The binder covers a mostly helical patch of its target, a bacterial HTH cro/C1-type domain-containing protein, where leucine side chains lie among polar groups and exposed backbone. All structures and outcomes here come from computation, and none has been tested by experiment.

Target: MNPFEIGKTLKSRRQLLGVDQQSLAQLSGVSVHTLSNIESGKGNPSLLVLGRLLDALGMELKVGIRNVG

Starting binder, a nanobody: QVQLVESGGGLVQPRGSLRLSCAASGFTLNTAFVSWYRQAPGKEREMVSTILVETDYTNYSDSVKGRFTISRDNAKNTVYLHMNSLKPEDTAVYYCNAKVGGQQPWGQGTQVTVSS

Predicted starting complex, target first:
Amino acid sequence: MNPFEIGKTLKSRRQLLGVDQQSLAQLSGVSVHTLSNIESGKGNPSLLVLGRLLDALGMELKVGIRNVG
Amino acid sequence: QVQLVESGGGLVQPRGSLRLSCAASGFTLNTAFVSWYRQAPGKEREMVSTILVETDYTNYSDSVKGRFTISRDNAKNTVYLHMNSLKPEDTAVYYCNAKVGGQQPWGQGTQVTVSS
Repeated sequence: MNPFEIGKTLKSRRQLLGVDQQSLAQLSGVSVHTLSNIESGKGNPSLLVLGRLLDALGMELKVGIRNVG
Repeated sequence: QVQLVESGGGLVQPRGSLRLSCAASGFTLNTAFVSWYRQAPGKEREMVSTILVETDYTNYSDSVKGRFTISRDNAKNTVYLHMNSLKPEDTAVYYCNAKVGGQQPWGQGTQVTVSS
């Protein structure tokens, strides 16, 4: 999954929850500027920053071993 | 008609506790972004605590972290602010605000006074 796909997924989830960027920034402690960059695929957030956004949105990041076919 | 009504304010001694309530009518808080704010005399209004009810995720201002807890009771359509270890500087009018479905109602406020 690339930064654009991650950003789109986060934005879609935020919009589904009915939360604007200002409110999510306030909730997660991530700046509106950083959140805007992440959602547009232009950001390169640390795992800590991404984790705060995911937690606030009720999401998780999973790291798995690929099934090789 | 959508409404928010705060209650539970009053006069309390330092190190005391209060529970504020923010009850909604005419809409449900189940998916709301709910915030508590406060405004002391002669000061700017400041955010105290927030909750996104659907995810149960919370945040607090540094000034209240560790002393205040925001919680919800969906059955009563109410959000609470549990205030412990109160200090004179917590004296303010406390307001709740909800953002849901394009609406952003405010309550009328409830006075909290911590004697010095």

Residues are numbered sequentially along each chain rather than by an antibody scheme, and every swap is in the binder.

## Variant 1: positions 31 and 33

Problem: In CDR1, Thr31 grazes the target's Leu17, while Phe33 rests on its Ser23 and Leu27. What is the likely effect of Thr31→Arg with Phe33→Tyr?

Solution: A predicted gain in binding, and both swaps carry forward. Arg31 hydrogen-bonds to the backbone of the target's Leu16. Tyr33 keeps the ring's packing and adds hydrogen bonds to the target's Gln26 and Ser23 backbone. Arginine's reach and tyrosine's hydroxyl may both help, but we cannot divide the credit.

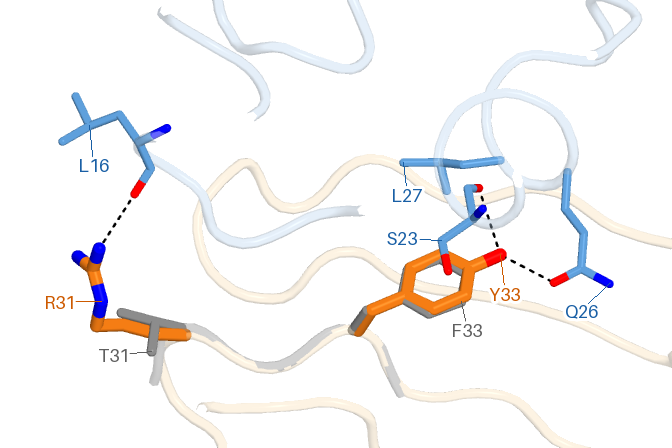
Thr31→Arg and Phe33→Tyr, with old side chains gray, new ones orange, and the target's Leu16, Ser23, Gln26 and Leu27 blue. Here and below, any dashes link polar atoms that lie close in one sampled model; some don't hold up in repeat predictions, and the text doesn't count them.

## Variant 2: position 33

Problem: Tyr33 now touches the target's Ser23, Gln26 and Leu27. Is Tyr33→Thr good or bad for binding?

Solution: Very bad, by prediction. Thr33 reaches only Ser23. The binder's Ser35 and Thr50 gain hydrogen bonds to the target's Gln26, but two CDR2 contacts disappear. A hydroxyl without the long aromatic scaffold seems unable to span this site.

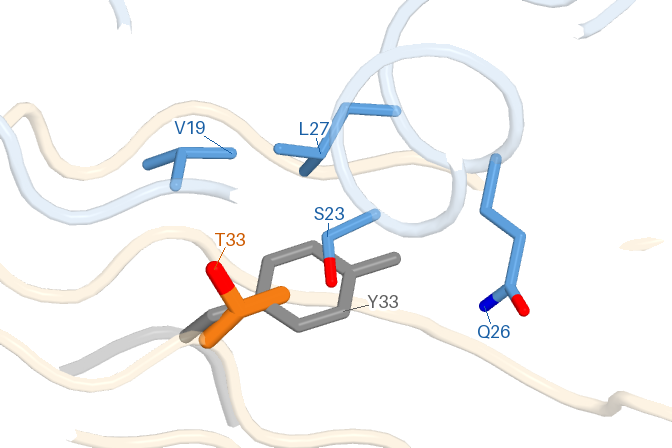
Tyr33→Thr beside the target's Ser23, Gln26 and Leu27.

## Variant 3: positions 52 and 54

Problem: In CDR2, Leu52 lies against the target's Val19 and Leu27, and Glu54 against its Leu17. Do Leu52→Ala and Glu54→Asp together leave affinity intact?

Solution: No, predicted affinity drops sharply, and no reliable binding arrangement emerges. Both swaps shorten side chains that cover hydrophobic surface, so lost packing is plausible, though either could be responsible.

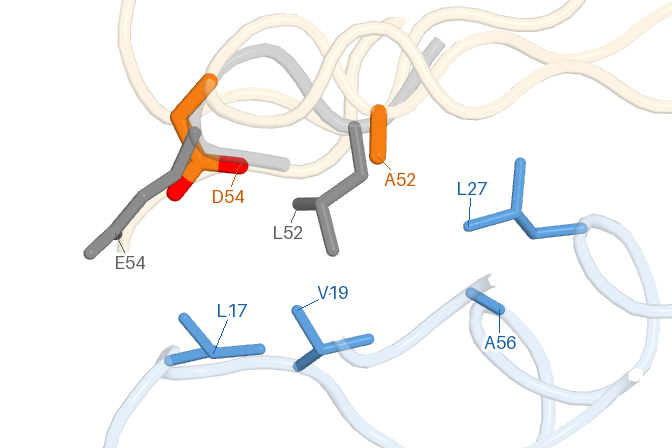
Leu52→Ala and Glu54→Asp near the target's Leu17, Val19 and Leu27.

## Variant 4: position 57

Problem: CDR2's Tyr57 packs against the target's Leu27, Asp55 and Ala56. Imagine the best design so far with only Tyr57→Phe changed. How would its affinity compare?

Solution: Expected affinity is roughly unchanged, and tyrosine stays. Phe57 touches the same residues, suggesting that the ring does the work and the hydroxyl adds little.

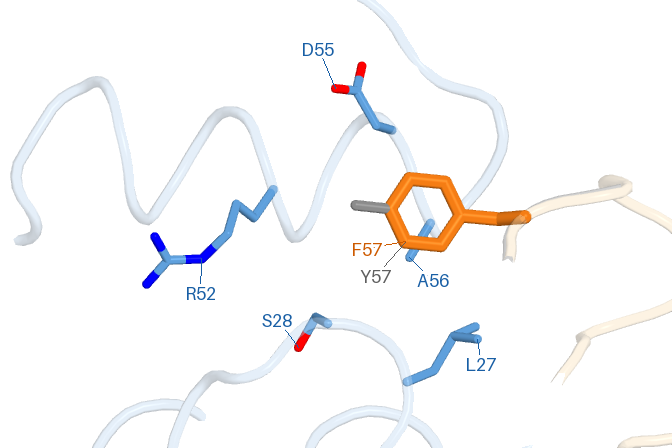
Tyr57→Phe beside the target's Leu27, Asp55 and Ala56.

## Variant 5: position 52

Problem: Leu52 sits on the target's Val19 and Leu27. Could Leu52→Tyr cost the binder some grip?

Solution: Yes, the modelled grip loosens, so leucine stays. Tyr52 instead packs on the target's Leu17 and hydrogen-bonds to its Arg13. The binder's Arg31 and Tyr33 lose their earlier hydrogen bonds, although Tyr33 finds other contacts. The ring probably fits poorly where leucine nestled, disturbing its neighbours.

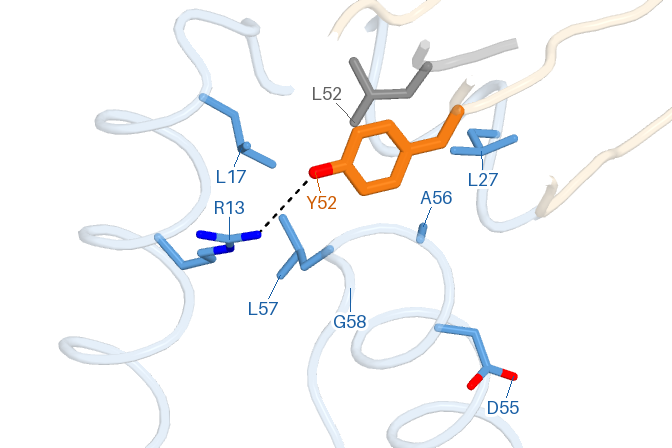
Leu52→Tyr near the target's Arg13, Leu17 and Leu27.

## Variant 6: position 55

Problem: CDR2's Thr55 touches the target's Leu17 and Leu57 and hydrogen-bonds to its Ala56 backbone. What should we expect from Thr55→Phe?

Solution: Likely a large loss in binding, with no dependable placement on the target. Phenylalanine is hydrophobic like those leucines, but it has no hydroxyl and may be too bulky to fit.

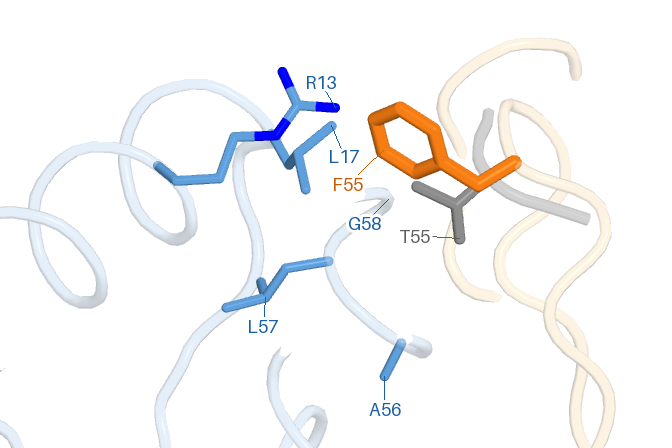
Thr55→Phe, overlaid on the earlier design's pose, near the target's Leu17, Ala56 and Leu57.

## Variant 7: position 59

Problem: CDR2's Asn59 hydrogen-bonds to the backbone of the target's Gln26 and Leu27, and also packs against Leu27. Is Asn59→Val good or bad for binding?

Solution: The prediction is very bad. Val59 only brushes Leu27, the binder shifts, and its Arg31 and Tyr33 lose their bonds to the target's Leu16 and Ser23. Valine's side chain cannot hydrogen-bond, so an anchor has probably gone.

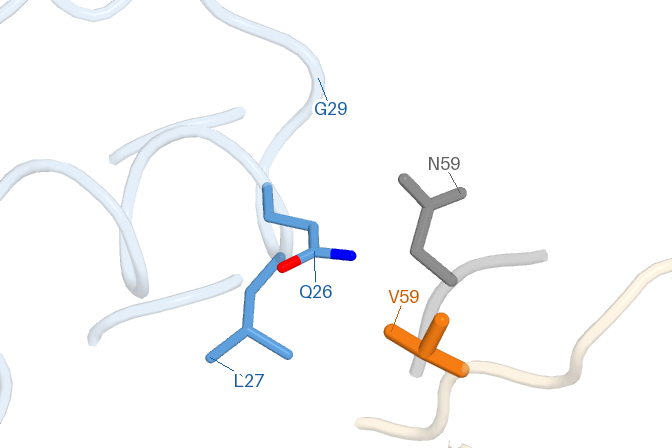
Asn59→Val beside the target's Gln26 and Leu27.

## Variant 8: position 59

Problem: Asn59 both packs against the target's Leu27 and bonds to the backbone there. Does the longer side chain of Asn59→Met preserve affinity?

Solution: No, computed affinity falls steeply. Met59 packs against Leu27, but the backbone bonds vanish and the binder shifts much as before. Hydrophobic contact apparently cannot replace the amide, so asparagine stays.

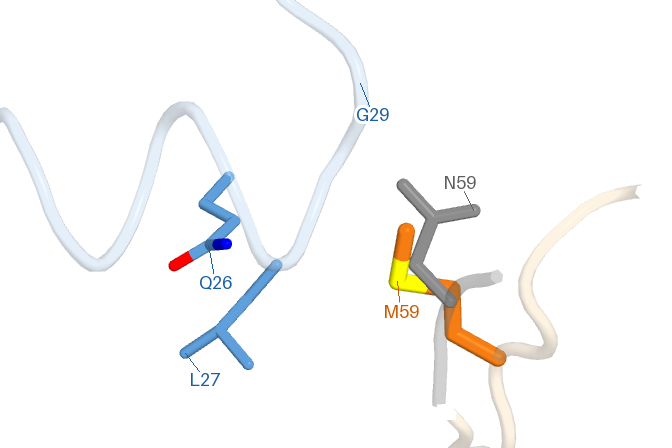
Asn59→Met beside the target's Gln26 and Leu27.

## Variant 9: positions 33 and 50

Problem: Tyr33 spans the target's Ser23, Gln26 and Leu27, and CDR2's Thr50 began against that same Gln26. Picture Tyr33→Leu with Thr50→Glu. How would affinity compare with the best design so far?

Solution: Far lower, as predicted, and the complex cannot be placed with confidence. Leucine lacks both ring and hydroxyl, while glutamate may bury an unpaired charge. We cannot separate these effects.

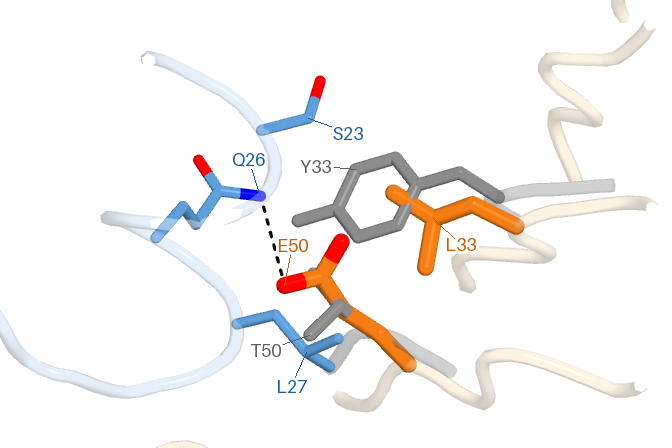
Tyr33→Leu and Thr50→Glu near the target's Ser23, Gln26 and Leu27.

## Variant 10: positions 58 and 99

Problem: CDR2's Thr58 skims the target's Leu27. CDR3's Lys99 forms a salt bridge with the target's Asp20 and a hydrogen bond with its Ser23. Could Thr58→Phe with Lys99→Tyr weaken the hold?

Solution: Yes, the predicted hold weakens greatly, leaving no convincing complex. Tyrosine cannot supply the positive charge opposite Asp20, though the added bulk at 58 may also matter.

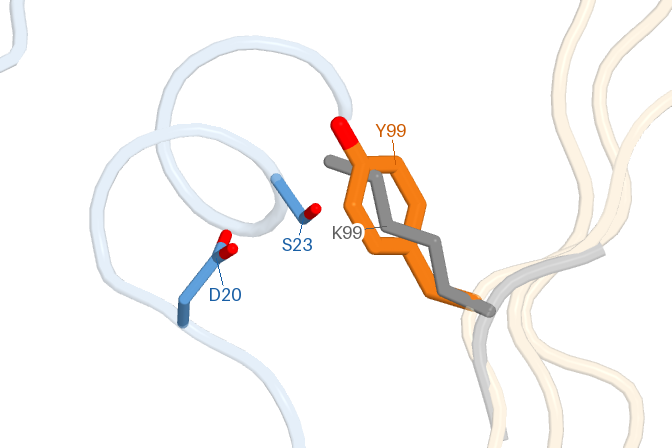
Lys99→Tyr, overlaid on the earlier design's pose, near the target's Asp20 and Ser23.

## Variant 11: position 99

Problem: Lys99 engages the target's Asp20 and Ser23. What is the likely effect of Lys99→Arg, which keeps the charge?

Solution: A large predicted loss in binding, with the binder's placement uncertain. Charge alone seems insufficient: arginine's broad, flat tip may fit less well than lysine's compact amine.

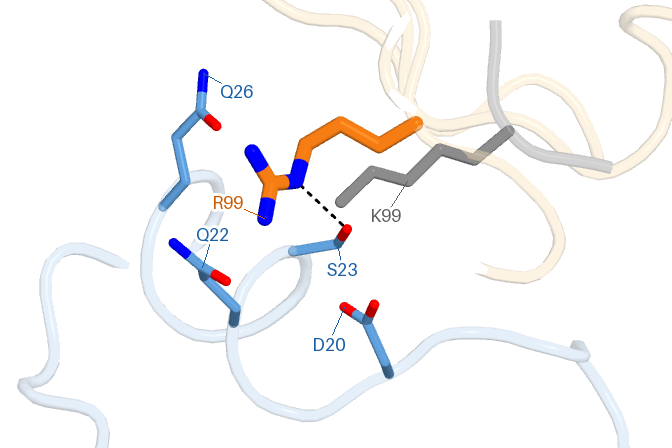
Lys99→Arg near the target's Asp20 and Ser23.

## Variant 12: position 104

Problem: CDR3's Gln104 makes no lasting contact with the target. Is Gln104→Asn good or bad for binding?

Solution: Good, by prediction, and the swap carries forward. Asn104 has no steady target contact either, so the contacts do not explain the gain. The shorter side chain might influence the loop's shape.

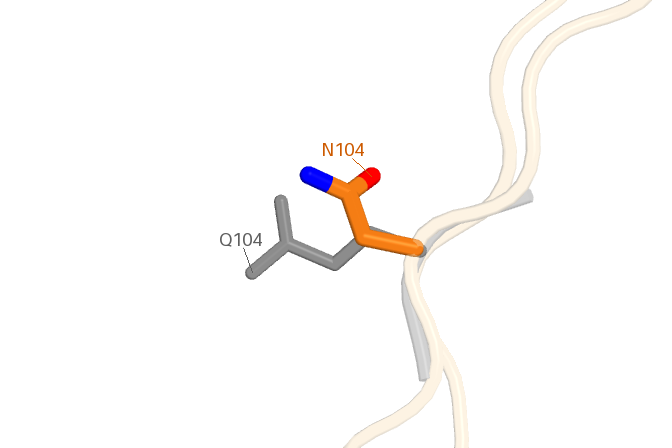
Gln104→Asn, with no target residue close enough to draw.

## Variant 13: positions 57 and 59

Problem: Tyr57 covers the target's Leu27, Asp55 and Ala56, while Asn59 bonds to its Gln26 and Leu27 backbone. Does affinity survive Tyr57→Leu with Asn59→Ser?

Solution: No, expected affinity plunges, and no trustworthy pose appears. Leucine gives up the flat ring, and serine, though polar, may be too short to replace the amide. Either could account for the loss.

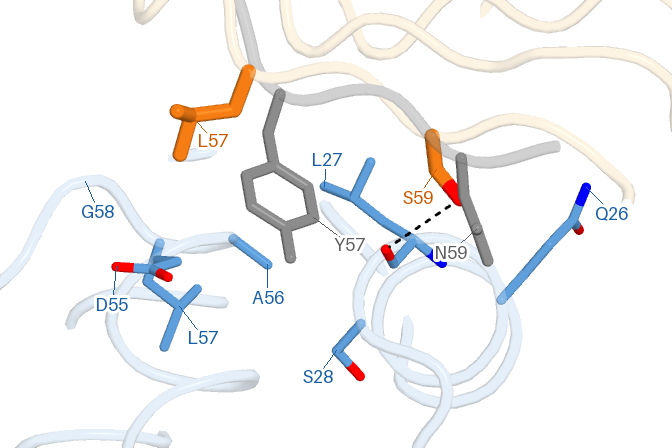
Tyr57→Leu and Asn59→Ser near the target's Gln26, Leu27, Asp55 and Ala56.

## Variant 14: position 100

Problem: CDR3's Val100 has no consistent target contact. Imagine the best design so far differing only by Val100→Thr. How would its affinity compare?

Solution: Predicted affinity is much lower, with no reliable docking, so valine stays. Contacts offer no explanation. Threonine has a similar shape but is polar, and might unsettle the loop carrying the binder's Lys99.

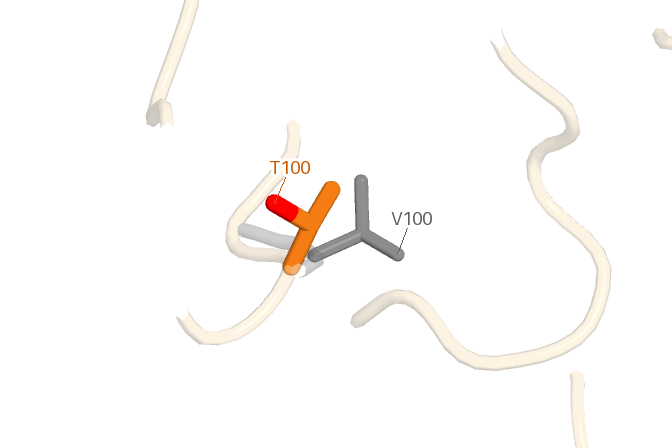
Val100→Thr, overlaid on the earlier design's pose, with no target residue close enough to draw.

## Variant 15: position 58

Problem: Thr58 makes only glancing contact with the target's Leu27. Could Thr58→Ser cost some grip?

Solution: No, the modelled grip tightens, and the swap carries forward. Ser58 touches Leu27 just as lightly, so the reason is unclear. Removing a methyl group might let the binder's neighbouring Tyr57 and Asn59 settle better.

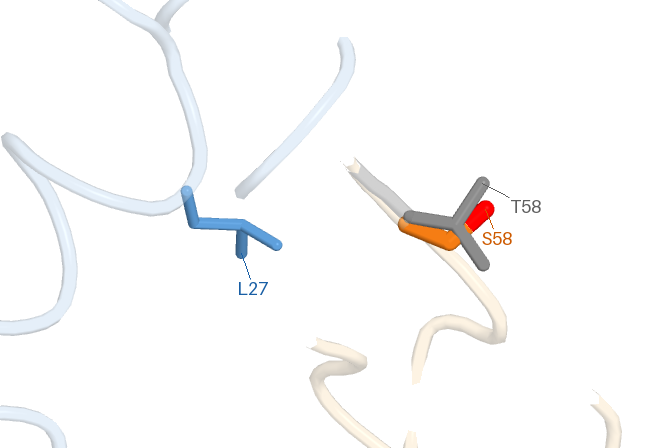
Thr58→Ser near the target's Leu27.

## Variant 16: position 99

Problem: With Ser58 and Asn104 now in the binder, Lys99 still engages the target's Asp20 and Ser23. What is Lys99→Arg likely to do here?

Solution: Likely a loss in binding, though milder than before, and lysine stays. Arg99 keeps the salt bridge but loses the hydrogen bond to Ser23, and the binder's framework Tyr37 loses its bond to the target's Gln26. Lysine's geometry again seems better suited to serving both partners.

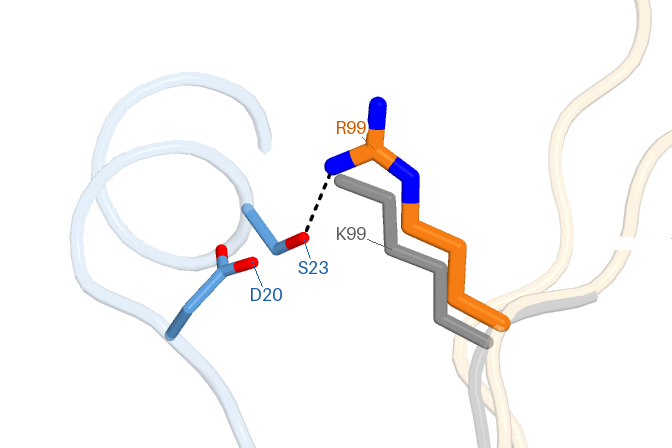
Lys99→Arg beside the target's Asp20 and Ser23.

## What the target asks of a binder

The best design overall carries Thr31→Arg, Phe33→Tyr, Thr58→Ser and Gln104→Asn. It is predicted to bind far better than the start, through a confidently modelled interface.

Final sequence: QVQLVESGGGLVQPRGSLRLSCAASGFTLNRAYVSWYRQAPGKEREMVSTILVETDYSNYSDSVKGRFTISRDNAKNTVYLHMNSLKPEDTAVYYCNAKVGGQNPWGQGTQVTVSS

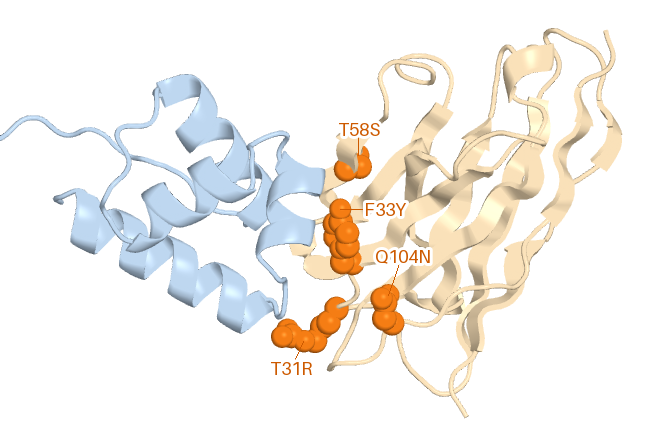
The whole final complex, with the target pale blue, the binder pale orange and the changed side chains as orange spheres.

The predictions favor surrounding the target's Leu27 with a tyrosine at binder position 33, a leucine at 52 and an aromatic ring at 57. Around this core they favor precisely placed polar groups: Asn59 for the target's Gln26 and Leu27 backbone, Thr55 for its Ala56 backbone, and Lys99 for its Asp20 and Ser23. Arg31 reaches the target's Leu16 backbone, though it was never tested alone. Glu54 covers the target's Leu17, and framework Tyr37 and Met47 meet its Gln26.

Beyond the main contacts, the predictions prefer binder Ser58, Val100 and Asn104, for reasons that remain unclear. They argue against shrinking position 33, putting large rings at 52 or 55, trading the amide at 59 for a hydrophobic side chain, or replacing Lys99, even with another positive charge.